# Fitting a nanobody to a Methanosarcina CARDB domain protein

A phenylalanine at the very end of the target chain marks one edge of this site, which otherwise spans several strands and their neighboring loops. The target is a CARDB domain-containing protein from Methanosarcina, possibly just one domain of it.

Target sequence: MTPDEGEYSSVSVEDIEVKSLSEEYSTPSSEGKGDVLNVTACIINADKADSSALLILFELKNTDSSEPSSSREVATKNVELDSIKGRSMLYQSVQLTVPGPGTYDIDVFVSEEGKTPSTGLGMVFLVGEEGEVGTF

Starting nanobody: EVQLVESGGGLVQPGRSLTLSCAASGFTSSIFVMGWYRQAPGKQRELVAAIAGDVTRYADSVKGRFTISRDNAKNSIYLQMNSLRPEDTALYYCAADERRGPDSYQYWGQGTQVTVSS

All structures and effects here come from computation, with nothing measured at the bench. Numbering runs sequentially along each chain rather than following an antibody scheme. Each variant is built on and compared with the parent, meaning the best design so far, and substitutions are always in the nanobody.

## CDR2 and CDR1

The first substitution is Arg57 to Tyr in CDR2. The arginine forms a salt bridge with target Asp64 and rests against target Pro101, Gly102 and Leu126. The change seems to hurt predicted binding. Tyrosine keeps the packing but loses the bridge, and the backbone hydrogen bond from binder Gly53 to target Thr135 also goes, so the cause is hard to isolate.

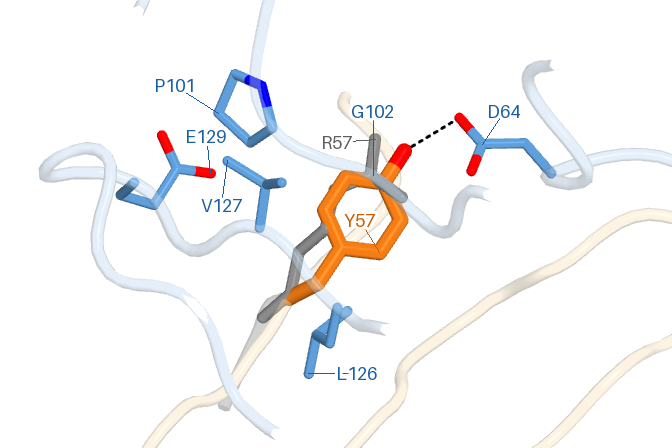
Arg57 to Tyr, with the old side chain gray, the new one orange and target residues, including Asp64 and Leu126, blue. Each close-up shows one of several predicted models, with close polar atoms joined by dashes; a bond that most other predictions lack is treated as absent in the text.

In CDR1, Ile31 to Thr comes with Phe32 to Tyr. The isoleucine lies against target Met123, while the phenylalanine only grazes target Val124 and Phe136. Predicted affinity improves, and this becomes the parent. Thr31 keeps target Met123 and adds Thr135, and Tyr32 settles against target Phe136. That packing may outweigh the loss of binder Gly53's hydrogen bond, though neither substitution can be credited alone.

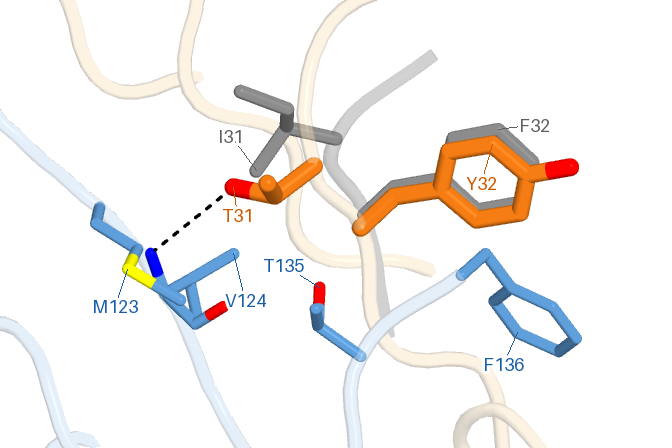
Ile31 to Thr and Phe32 to Tyr beside target Met123, Thr135 and Phe136.

Next, Thr31 to Ala is paired with Gly53 to Val. The threonine contacts target Met123 and Thr135, and the glycine skims target Thr135 and Phe136. Modelled binding gets much worse. Both new side chains meet target Phe136, but position 31 gives up its earlier partners. That loss could be responsible, as could replacing a flexible glycine in the CDR2 loop.

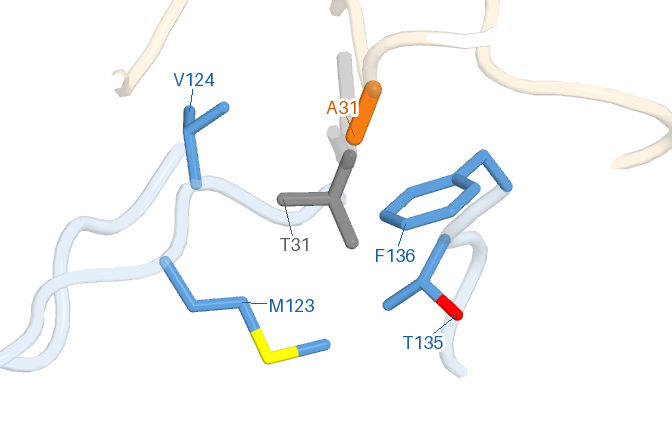
Thr31 to Ala near target Met123, Thr135 and Phe136.

Arg57 to Tyr returns on the Thr31/Tyr32 parent, where the arginine still pairs with target Asp64. Computed binding is badly impaired. Tyrosine retains only target Pro101 and Leu126, and binder Arg99 loses its salt bridges to target Asp105 and Asp107, suggesting a disturbance that reaches across the interface.

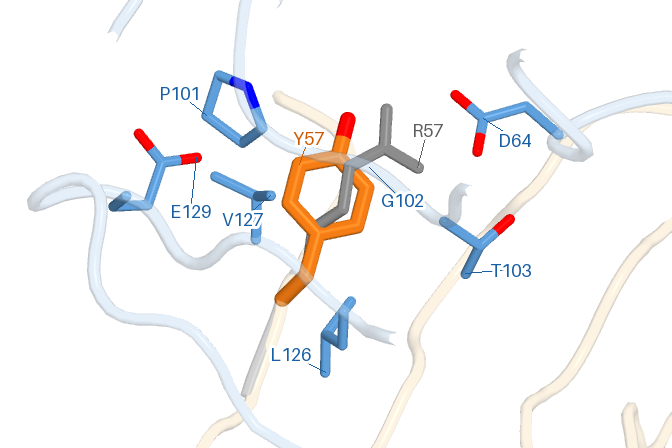
Arg57 to Tyr among target Asp64, Pro101, Gly102 and Leu126.

## CDR3 and the acidic pair

Arg99 to Tyr and Pro102 to Tyr are made together. The arginine bridges target Asp105 and Asp107 and lies along target Gly122 through Val124, while the proline touches target Thr119. This variant is predicted to bind worse. Tyr99 keeps the packing and hydrogen bonds to target Asp107, but a neutral ring probably cannot replace a positive charge between two carboxylates. Tyr102 makes little contact, and binder Gly101 loses its backbone bond to target Gly122.

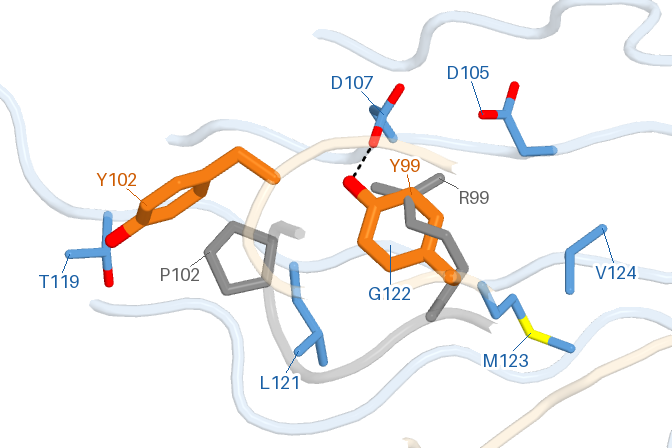
Arg99 to Tyr and Pro102 to Tyr with target Asp105, Asp107, Thr119 and Gly122.

## CDR2 around target Leu126

Ile51 to Asn replaces a residue that only brushes target Leu126 and Phe136. It looks neutral in the model, so the parent stays. Asparagine is just as peripheral, which likely explains the tolerance, although binder Ala52 picks up target Phe136.

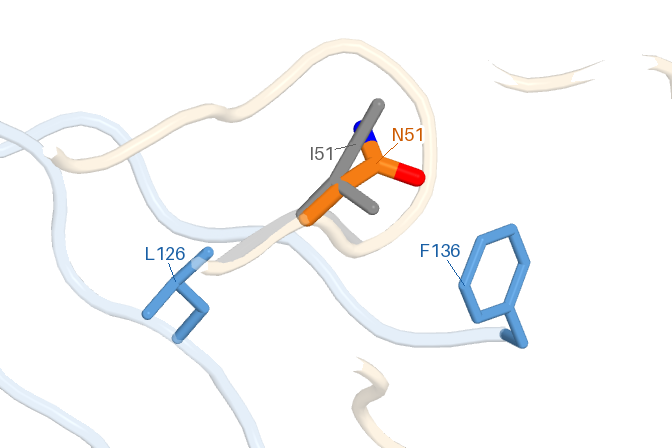
Ile51 to Asn near target Leu126 and Phe136.

Arg57 to Leu puts an aliphatic side chain in place of target Asp64's partner. Predicted affinity is about level with the parent, which is kept. Leucine holds target Pro101, Gly102 and Leu126 and reaches Glu129, while binder Ile51 and Ala52 gain target Phe136. The salt bridge therefore looks dispensable, and tyrosine's problem may be its bulky, rigid ring.

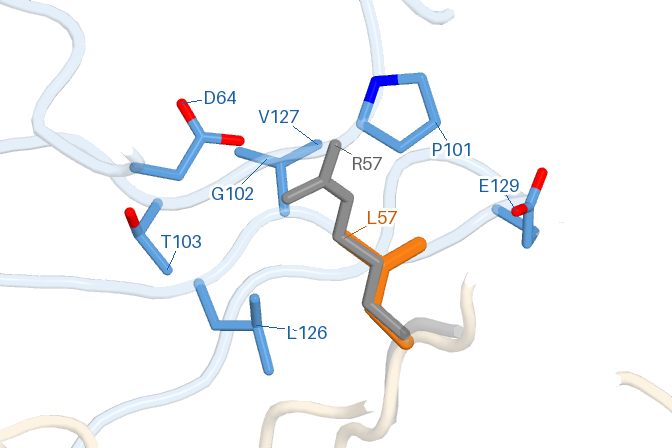
Arg57 to Leu with target Asp64, Pro101, Leu126 and Glu129.

## The flanks of the site

Pro102 to Leu changes a CDR3 residue that rests only on target Thr119. Modelled binding gets better, and the leucine is carried forward. It now lies against target Asp107, Phe109, Gly120 and Leu121. A branched hydrophobic side chain plausibly covers this partly greasy patch, which neither proline nor the earlier tyrosine fills.

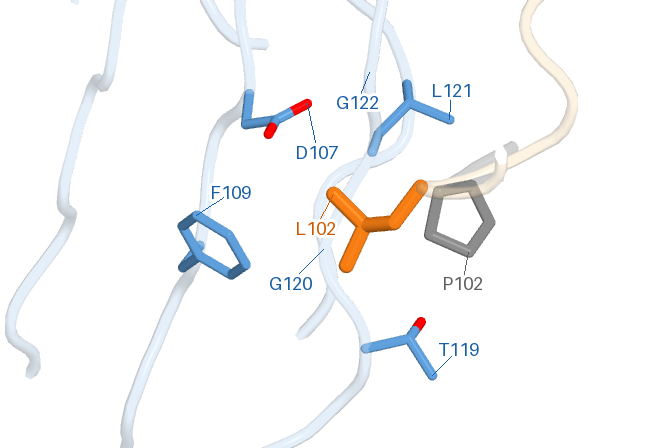
Pro102 to Leu beside target Asp107, Phe109, Thr119 and Leu121.

Back in CDR2, Arg57 to Tyr is tried on the Leu102 parent, with the arginine again bridging target Asp64. Predicted binding is impaired. Packing against target Pro101, Gly102 and Leu126 survives and only the bridge disappears. Since leucine does without that bridge, the contacts do not fully explain the drop.

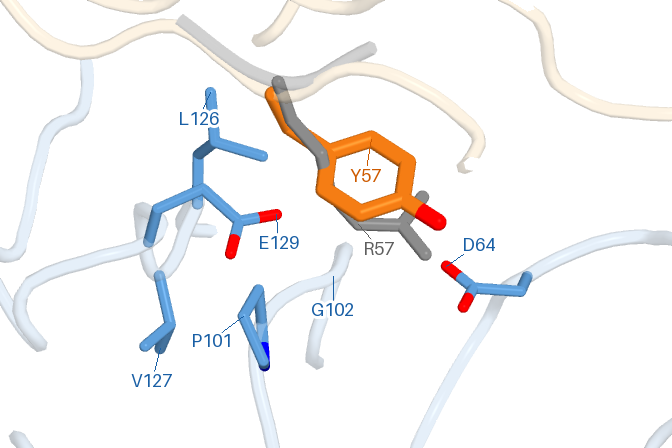
Arg57 to Tyr facing target Asp64, Pro101 and Leu126.

## Along target Met123 and Val124

Thr31 to Val is combined with Ser104 to Phe in CDR3. In this parent the threonine touches target Met123 and hydrogen bonds to the backbone of target Val124, while the serine scarcely reaches target Asp105. The variant is expected to bind far worse. Valine has threonine's shape and keeps the packing, but lacks the hydroxyl for that bond. Phe104 presses against target Pro68 and Asp105, where it may keep water from the carboxylate, so either change could be costly.

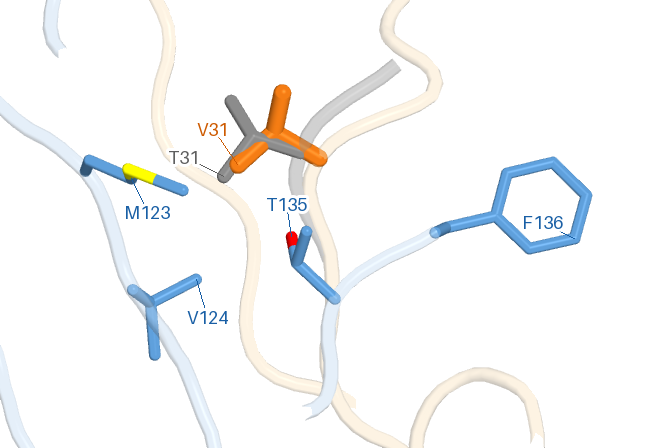
Thr31 to Val next to target Met123 and Val124.

Asp97 to Ile and Arg99 to Lys both fall in CDR3. The aspartate has only a glancing contact with target Val124, and the arginine engages target Asp105 and Asp107. The pair seems to help predicted binding and gives the new parent. Lysine preserves both salt bridges and the packing, Ile97 reaches target Thr63, and binder Val33 and Ile51 gain target Leu126 and Phe136, respectively. Removing a negative charge near an acidic surface may help, but the two effects are not separated.

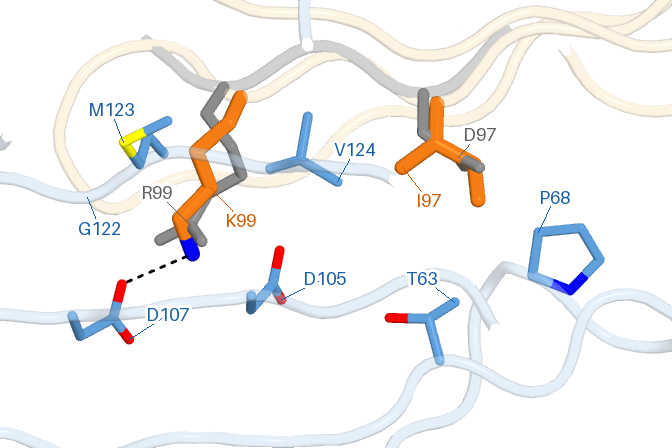
Asp97 to Ile and Arg99 to Lys with target Thr63, Asp105, Asp107 and Val124.

## The central strand and the target's C terminus

Val33 to Ile in CDR1 comes with Gln106 to Tyr in CDR3. The valine sits on target Thr103, Val124, Phe125 and Leu126, and the glutamine touches target Pro68 and hydrogen bonds to the backbone of target Ser69. Predicted affinity declines. Ile33 loses target Thr103, and Tyr106 bonds to target Thr63 instead of Ser69. The parent's backbone hydrogen bond from Tyr32 to target Phe136 also disappears, perhaps because extra bulk nudges CDR1.

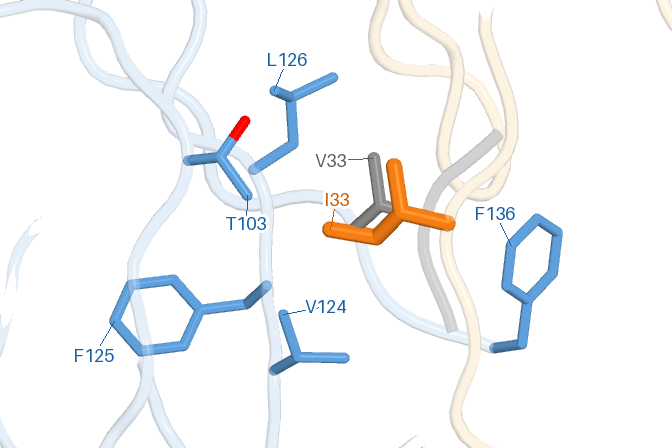
Val33 to Ile over target Thr103, Val124, Phe125 and Leu126.

Ala52 to Tyr enlarges a CDR2 residue lying against target Leu126, Thr135 and Phe136. Computed binding gets far worse. The ring finds target Phe125, Leu126, Gly134 and Phe136, but binder Thr31 loses its packing and hydrogen bond, and binder Tyr32 loses its backbone bond. The tyrosine probably wedges CDR1 away from the target.

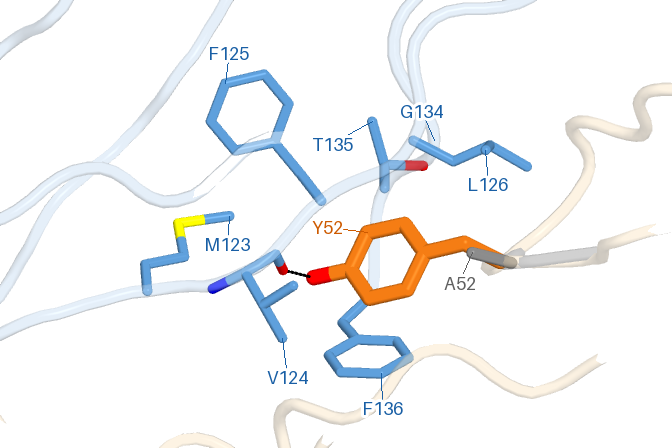
Ala52 to Tyr among target Phe125, Leu126, Gly134 and Phe136.

Val33 to Phe is paired with Ile51 to Trp. The valine covers target Thr103 and Val124 through Leu126, and the isoleucine leans on target Phe136. Modelled binding is severely impaired. Neither ring makes much contact, and binder Thr31 and Tyr32 lose the same interactions as in the previous variant. There is likely too little room for one or both rings.

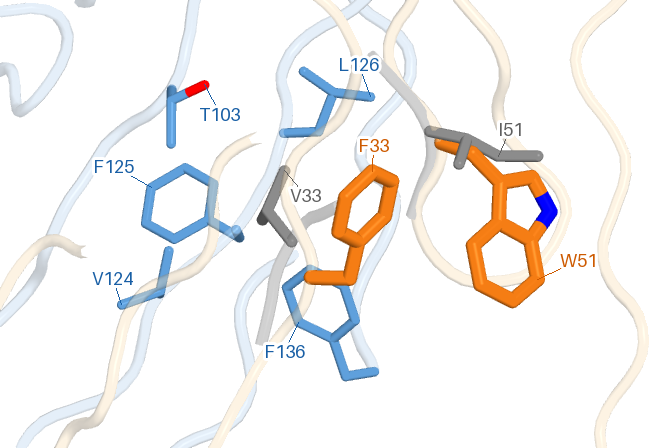
Val33 to Phe and Ile51 to Trp near target Val124, Leu126 and Phe136.

Ile97 to Trp accompanies Lys99 to Arg. The isoleucine touches target Thr63, and the lysine bridges target Asp105 and Asp107. This variant is predicted to bind worse. Arginine reproduces lysine's contacts, whereas tryptophan loses target Thr63, and binder Thr31 loses its hydrogen bond. That casts suspicion on the tryptophan without isolating it.

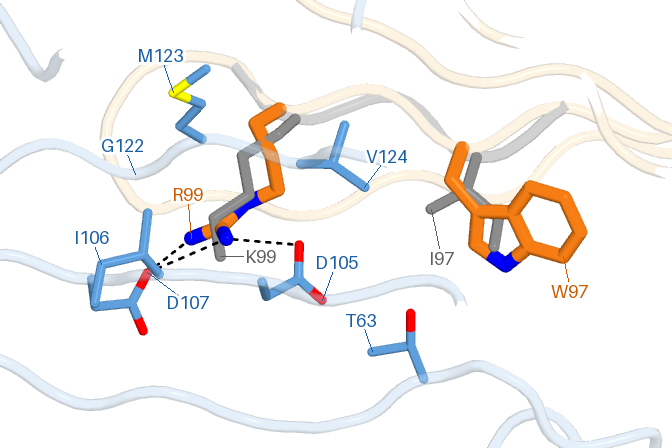
Ile97 to Trp and Lys99 to Arg beside target Thr63, Asp105, Asp107 and Val124.

## What the whole interface asks for

The best design carries Ile31 to Thr, Phe32 to Tyr, Asp97 to Ile, Arg99 to Lys and Pro102 to Leu. It is predicted to bind far better than the starting nanobody, and its interface is modelled with confidence.

Final sequence: EVQLVESGGGLVQPGRSLTLSCAASGFTSSTYVMGWYRQAPGKQRELVAAIAGDVTRYADSVKGRFTISRDNAKNSIYLQMNSLRPEDTALYYCAAIEKRGLDSYQYWGQGTQVTVSS

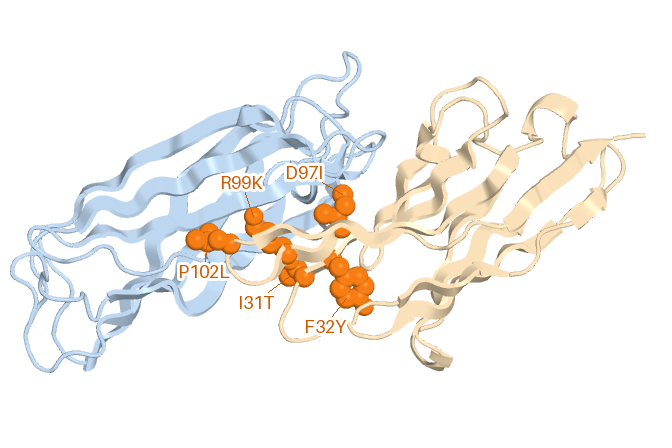
The final complex, with the target pale blue, the nanobody pale orange and side chains that differ from the start as orange spheres.

The predictions favor a binder that lies close to the target's strands. In CDR1, that means Thr31 bonding to the backbone of target Val124 and Tyr32 resting on target Phe136. Small side chains at binder positions 33 and 52, here valine and alanine, appear to allow that close approach.

In CDR3, they favor a positive charge at 99 between target Asp105 and Asp107, leucine at 102 against target Phe109 and Leu121, and, at least alongside Lys99, isoleucine at 97. Position 57 in CDR2 accepts arginine or leucine.

The clearest things to avoid are tyrosine at binder positions 52 and 57. Paired substitutions also argue, less directly, against removing the hydroxyl at 31, neutralizing 99, or putting large aromatics at 33, 51 or 97.